Student: How does an antibody grip a surface where positive and negative charges crowd around a few nonpolar side chains? That is the problem posed by this site on small ribosomal subunit protein bS16 from Roseiflexus castenholzii.

The target sequence is: MVTIRLRRTGKTKKPSYRLVVADSRAPRDGRFIEIVGHYNPVRQPKELNVKADRVRYWLGVGAQPSETVVRLLKQVGVLDADGKPAPVTPIEG

The starting antibody Fv is: VH: QVQLQESGPGLVKPSQTLSLTCSFSGFSLSTPYIAVGWIRQPSGKGLEWLAHISWNDEKYYNPSLKSRLTISKDTSKNQVSLKITSVTAADTAVYFCARFTTRTESFDSWGQGTLVTVSS VL: DIQMTQSTSSLSASVGDRVTITCRASQSISSGLNWYQQKPGKAVKLLIYWADLLESGVPSRFSGSGSGTDYTLTISSLQQEDFATYFCQQHNKYPYTFGQGTKLEIK

Modelled complex:
Amino acid sequence: MVTIRLRRTGKTKKPSYRLVVADSRAPRDGRFIEIVGHYNPVRQPKELNVKADRVRYWLGVGAQPSETVVRLLKQVGVLDADGKPAPVTPIEG
Amino acid sequence: QVQLQESGPGLVKPSQTLSLTCSFSGFSLSTPYIAVGWIRQPSGKGLEWLAHISWNDEKYYNPSLKSRLTISKDTSKNQVSLKITSVTAADTAVYFCARFTTRTESFDSWGQGTLVTVSS
Amino acid sequence: DIQMTQSTSSLSASVGDRVTITCRASQSISSGLNWYQQKPGKAVKLLIYWADLLESGVPSRFSGSGSGTDYTLTISSLQQEDFATYFCQQHNKYPYTFGQGTKLEIK
């Protein structure tokens, strides 16, 4: 099973994360298939960079996001409030 | 082993269309995380991303040049082409093609580049 | 467009030196930054992706760091083959943009 989850990259006092696509059997800090974003919850402003097209591709082929990743994907509009894929709406055309 | 090679006209007159071809080997543009793109470098200056085309035929253009650019691919021939219309001296540069991978969001293999000069 | 600024256009150093090259973005790029090496007559080479991940086959003396708007490439002990021009590139927003380069020259 393919998952989308956070992988920690920061130090104890400076946590930061990568959003990674990985096999669910892979260790948390082990191999990944693809990096699809970056998340730094403690920086001001918060840093959240999601490669939306890549995430949408993986969701479309059955990848399972963790609960934390679902929350982040709602924040950037990849998932709607119900956790379903949201329509792509061009912002500037 | 991944290899890319650019080919182009060398010299183009102002107002004409510049046509470039990237021929590559060691990978296929049918692979779901692969794209091929074009970057240029005017003499003594930095690099400018122009366009790339993904495995599923999605095309991405630098907005400052989009009206003049056309990117296309021929997956069976392992080729990607770029056209730039209405060229001026500002389009004189070394033109590189490069493989882009969404696995790392990077241009992980580059050609050696081809010089194109726009001159009367 | 996000501007990438490499404040030092040229840097002189000796073999064995620790060298640091900096790159600043005009807005936060959330670690969406790559480093490339360019030598005359050679294909451009990817060194570092996502700010701090080392590309396969790149010597471990190269490292990247930074967050937000400020990023660095470090060569811990400069080798003869490291004299080249180094570019940063952001992928946080289209269009992808590069710094103007830092040329590393032998002292």

Tutor: It has to suit both shape and charge. All structures and outcomes here are computed predictions, with no experimental measurements behind them. Antibody residues are labelled heavy or light, and numbering is sequential along each chain.

Student: Might the heavy W55Y variant be expected to bind more poorly than the start?

Tutor: No; it should bind better, and it becomes the template, the design we build on. In CDR-H2, heavy Trp55 only grazes target Tyr57, while tyrosine grazes both that residue and target Arg54. Heavy Pro32 gains a backbone hydrogen bond to target Arg54 and rests against target Tyr57, so the smaller ring may let the neighbouring loop settle onto this helix.

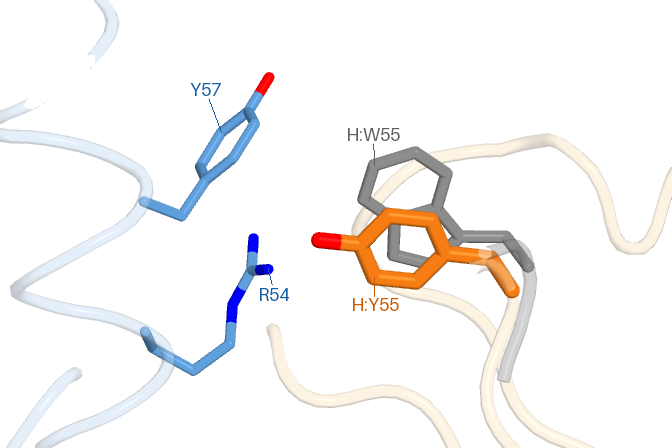
Heavy W55Y is shown with target Arg54 and Tyr57, the old side chain gray, the new orange and the target residues blue. Throughout, dashed lines are the polar contacts of just the one model drawn; the text counts only contacts that most of the models share.

Student: Relative to the template, is heavy R103P + light H91D a tighter or a looser binder?

Tutor: Far looser, by prediction. In the template, heavy Arg103 in CDR-H3 lies against target Glu34 and pairs backbones with target Ile35, while light His91 in CDR-L3 hydrogen-bonds to target Lys51. The variant cannot be placed reliably. Proline may disrupt the backbone pairing, but either substitution could be responsible.

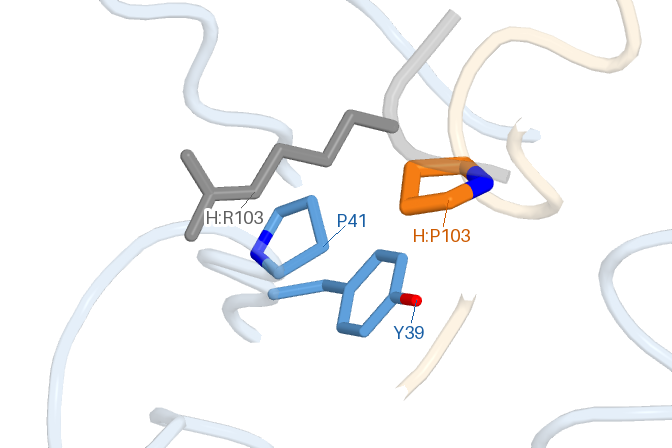
Heavy R103P is shown with target Tyr39 and Pro41, the old binder overlaid on the new pose.

Student: What does light S31G do to affinity?

Tutor: Nothing meaningful is predicted, so the template stays. Light Ser31 in CDR-L1 touches target His38. Glycine gives that up, but light Ser30 picks up the contact, perhaps compensating.

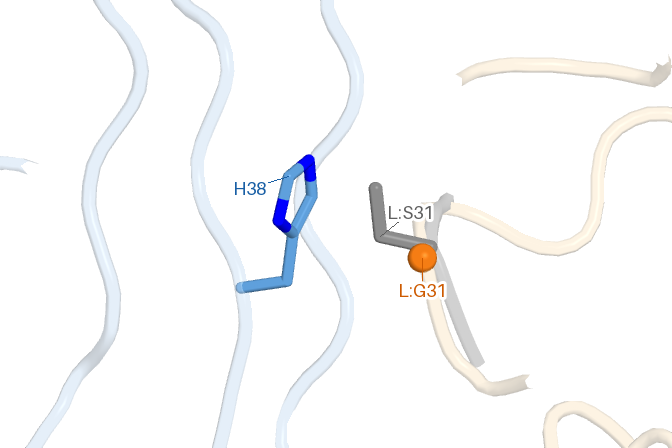
Light S31G is shown with target His38.

Student: Might heavy P32S + light S31V bind more poorly?

Tutor: No; binding should be similar, and neither is kept. Heavy Ser32 in CDR-H1 adds a hydrogen bond to target Tyr57, and light Val31 still meets target His38. However, heavy Arg103 loses its backbone pairing and light Trp50 leaves target His38, so gains and losses may cancel.

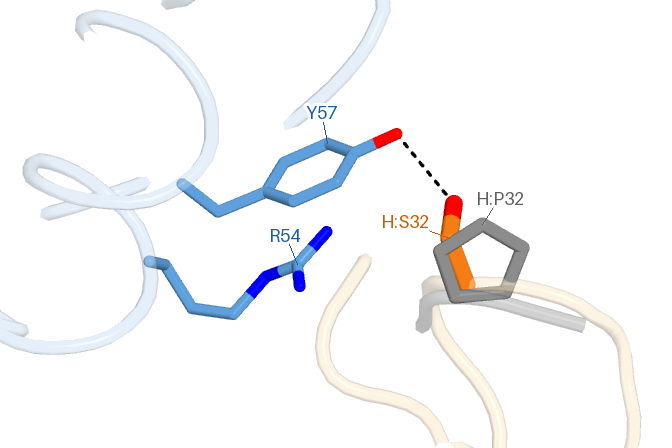
Heavy P32S is shown with target Arg54 and Tyr57.

Student: Is heavy K59R + light L53I tighter or looser than the template?

Tutor: Neither; predicted affinity matches, and the template stands. Heavy position 59 has no lasting target contact with either side chain, and light Ile53 in CDR-L2 leans on target Arg18 as leucine does. Contacts shift elsewhere without apparent net benefit.

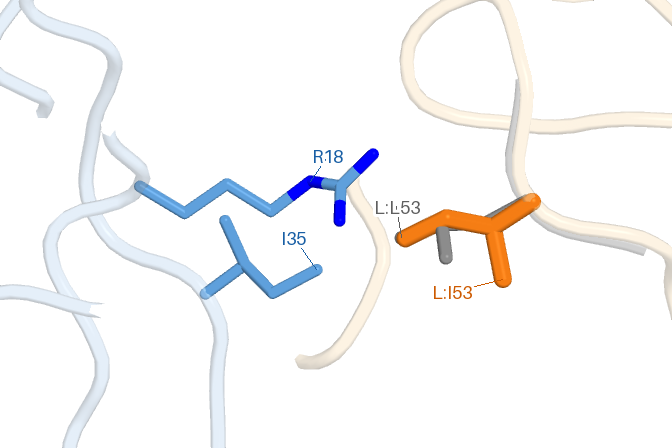
Light L53I is shown with target Arg18 and Ile35.

Student: What does heavy Y60M + light H91Q do to affinity?

Tutor: It lowers predicted affinity sharply. The step replaces the heavy Tyr60 ring that rests on target Ile91 and the light histidine that bonds to target Lys51, leaving no trustworthy pose. Both variants replacing light His91 fare badly, which suggests it matters, though neither changes it alone.

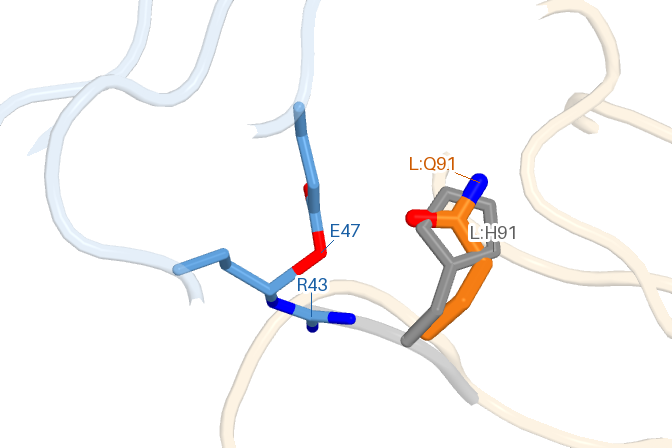
Light H91Q is shown with target Arg43 and Glu47, the old binder overlaid on the new pose.

Student: Might light S30L + light W50D be expected to bind more poorly?

Tutor: Yes, far poorer binding is expected. Light Ser30 touches target Glu47, while light Trp50 in CDR-L2 spreads across target Ile35, Gly37, His38 and Lys51. The variant's placement is uncertain. A small, charged aspartate probably cannot replace that broad ring, although the leucine may contribute too.

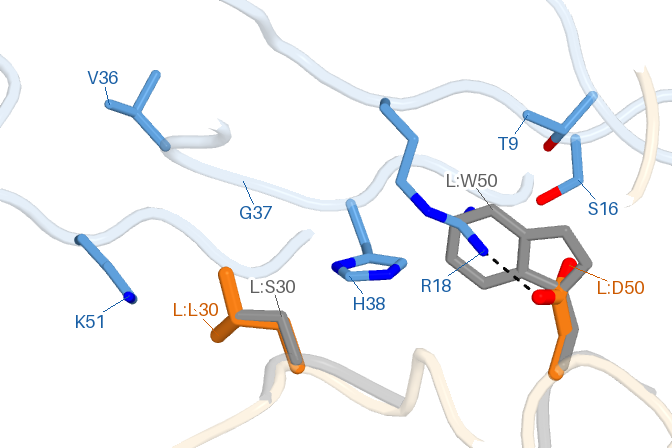
Light S30L + light W50D is shown with target Thr9, Ser16, Arg18, Val36, Gly37, His38 and Lys51, the old binder overlaid on the new pose.

Student: Is heavy Y33G + light L53E a tighter or a looser binder?

Tutor: Tighter, by prediction, and both enter the template. Where light Leu53 simply lies against target Arg18, glutamate forms salt bridges with target Arg7 and Arg18. Heavy position 33 only skims the target before and after. Elsewhere, heavy Arg103 gains contact with target Phe32, and light Tyr49 with target Ile35. Charge pairing is a plausible explanation, but this step does not separate the substitutions.

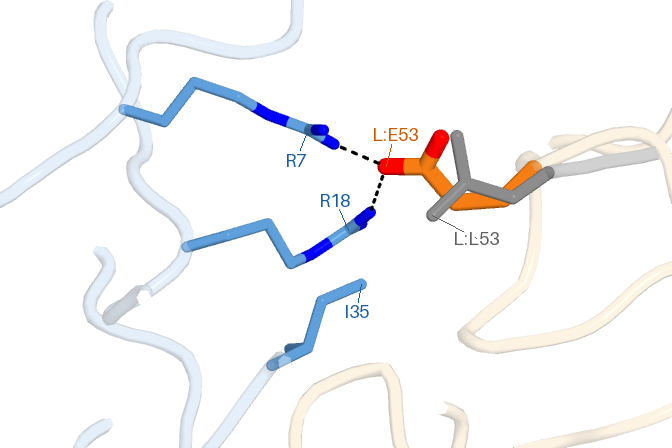
Light L53E is shown with target Arg7, Arg18 and Ile35.

Student: What does heavy R103M do to affinity?

Tutor: It greatly lowers computed affinity. Heavy Arg103 rests on target Phe32 and pairs backbones with target Ile35, whereas methionine yields no dependable pose. Methionine could make the same backbone bond, so the arginine side chain seems important, though the contacts do not show why.

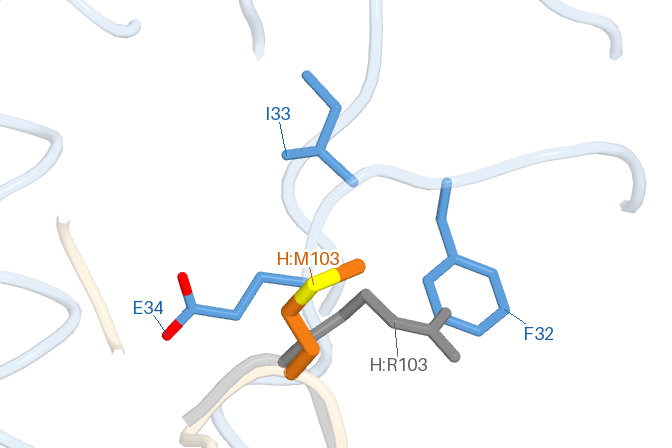
Heavy R103M is shown with target Phe32, Ile33 and Glu34.

Student: Might light W50Y + light E53V bind more poorly?

Tutor: Yes, it should bind much more poorly. Light Trp50 covers a broad stretch of the target, and light Glu53 pairs with two target arginines. The new contacts cannot be trusted, but tyrosine offers less surface and valine no charge, so either could explain the drop.

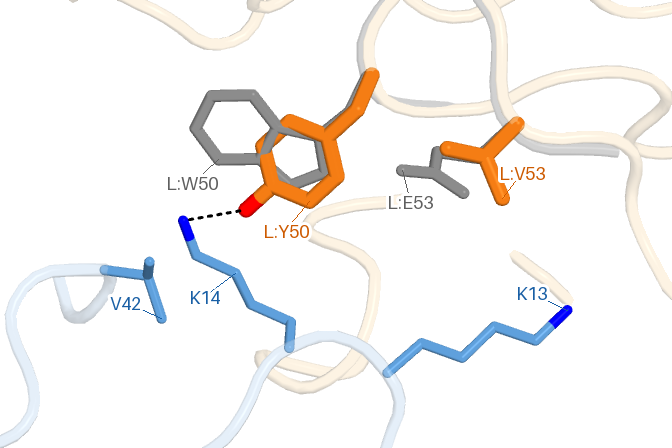
Light W50Y + light E53V is shown with target Lys13, Lys14 and Val42, the old binder overlaid on the new pose.

Student: Relative to the template, is light D52E tighter or looser?

Tutor: Neither; modelled affinity is about equal, so aspartate stays. Both acids form a salt bridge from CDR-L2 to target Arg18, suggesting that the extra length matters little here.

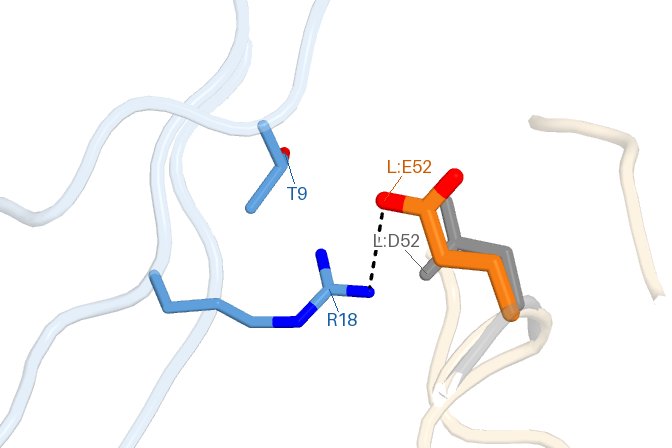
Light D52E is shown with target Thr9 and Arg18.

Student: What does light S31L do to affinity?

Tutor: Predicted affinity falls steeply. Light Ser31 sits against target His38, and with leucine no convincing pose emerges. Glycine is tolerated here, as is valine in a paired step, so leucine probably reaches too far for the available space.

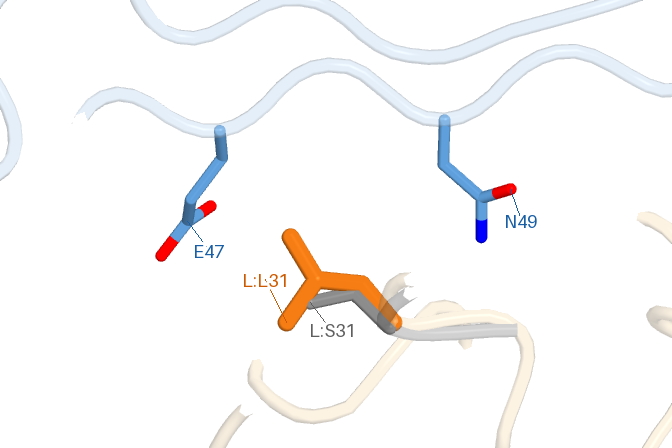
Light S31L is shown with target Glu47 and Asn49, the old binder overlaid on the new pose.

Student: Might heavy Y60R + light N92Y be expected to bind more poorly?

Tutor: No; it should bind better, and both join the template. Heavy Tyr60 in CDR-H2 only brushes target Asp53, whereas arginine forms a salt bridge with it. In CDR-L3, light Tyr92 packs against target Asn49, replacing asparagine's hydrogen bond. Light Ser30 gains a backbone hydrogen bond to that same residue, while light Ser28 loses its bond to target Glu47. Either substitution, or both, may supply the benefit.

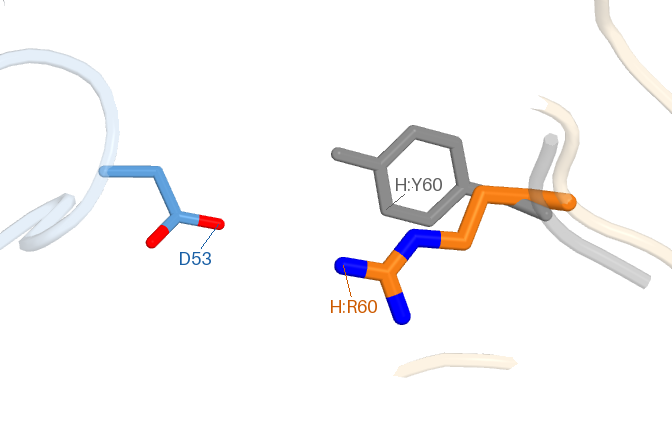
Heavy Y60R is shown with target Asp53.

Student: Is heavy E105Q a tighter or a looser binder?

Tutor: Slightly tighter in the prediction, so it is carried forward. Glutamate and glutamine at this CDR-H3 position both lie against target Lys51, and the contacts do not explain why removing the charge helps.

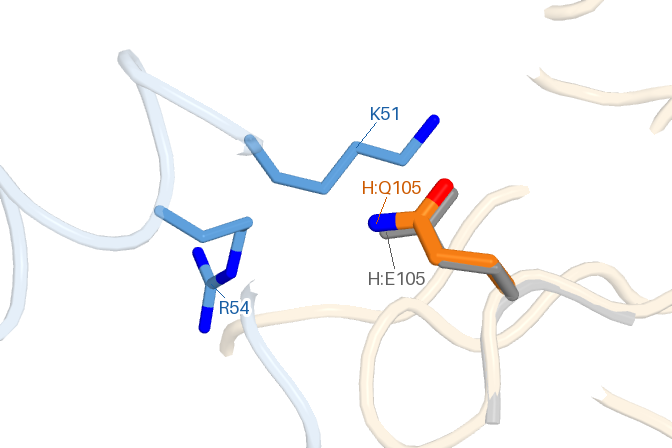
Heavy E105Q is shown with target Lys51 and Arg54.

Student: What does heavy G33I do to affinity?

Tutor: Nothing meaningful; expected affinity holds steady, and glycine stays. Heavy Gly33 skims target Arg54, and isoleucine adds only a glancing touch on target Glu34. Despite some shifts elsewhere, this position seems peripheral.

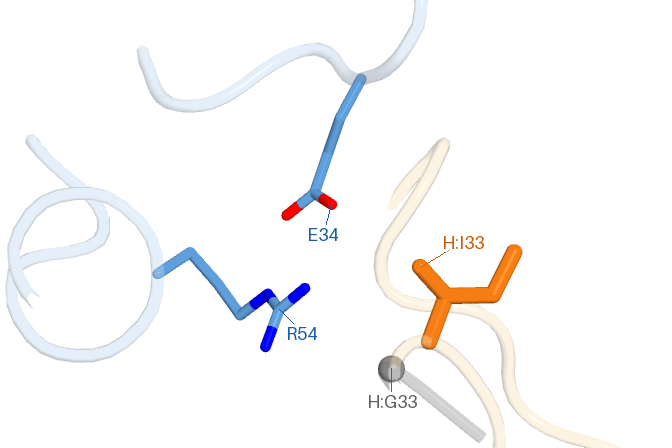
Heavy G33I is shown with target Glu34 and Arg54.

Student: Which design ranks best overall?

Tutor: The one carrying heavy Y33G + W55Y + Y60R + E105Q and light L53E + N92Y. Its interface is modelled with confidence, and it is predicted to bind far better than the start.

Its sequence is: VH: QVQLQESGPGLVKPSQTLSLTCSFSGFSLSTPGIAVGWIRQPSGKGLEWLAHISYNDEKRYNPSLKSRLTISKDTSKNQVSLKITSVTAADTAVYFCARFTTRTQSFDSWGQGTLVTVSS VL: DIQMTQSTSSLSASVGDRVTITCRASQSISSGLNWYQQKPGKAVKLLIYWADELESGVPSRFSGSGSGTDYTLTISSLQQEDFATYFCQQHYKYPYTFGQGTKLEIK

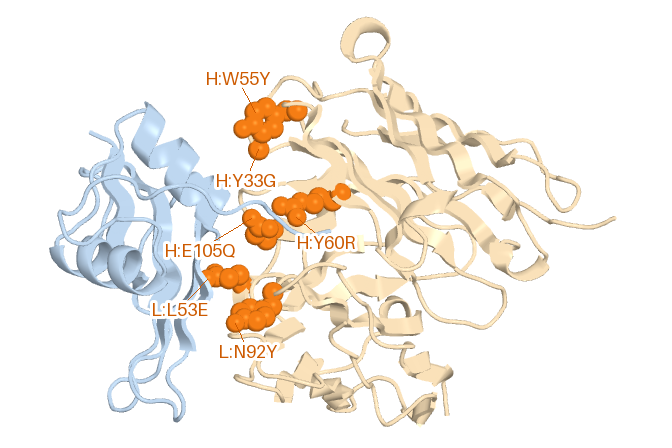
The whole final complex is shown with the target pale blue, the binder pale orange and side chains that differ from the start as orange spheres.

Student: So what does this target want from a binder?

Tutor: The predictions favor a broad tryptophan at light 50 over the target's strands, flanked by acids at light 52 and 53 facing target Arg18 and Arg7. They favor keeping heavy Arg103 beside target Phe32 and Ile35, and light His91 hydrogen-bonded to target Lys51. The evidence for light 50, 53 and 91 comes only from paired substitutions.

Near the target's helix, they prefer tyrosine to tryptophan at heavy 55 and, slightly, glutamine to glutamate at heavy 105. Heavy Arg60 and light Tyr92 are favored together, although in the final model that arginine rests on target Ile91, so its salt bridge may not persist. The predictions argue against leucine at light 31, where smaller side chains fit, against replacing heavy Arg103 and, less certainly, against shrinking light Trp50 or replacing light His91.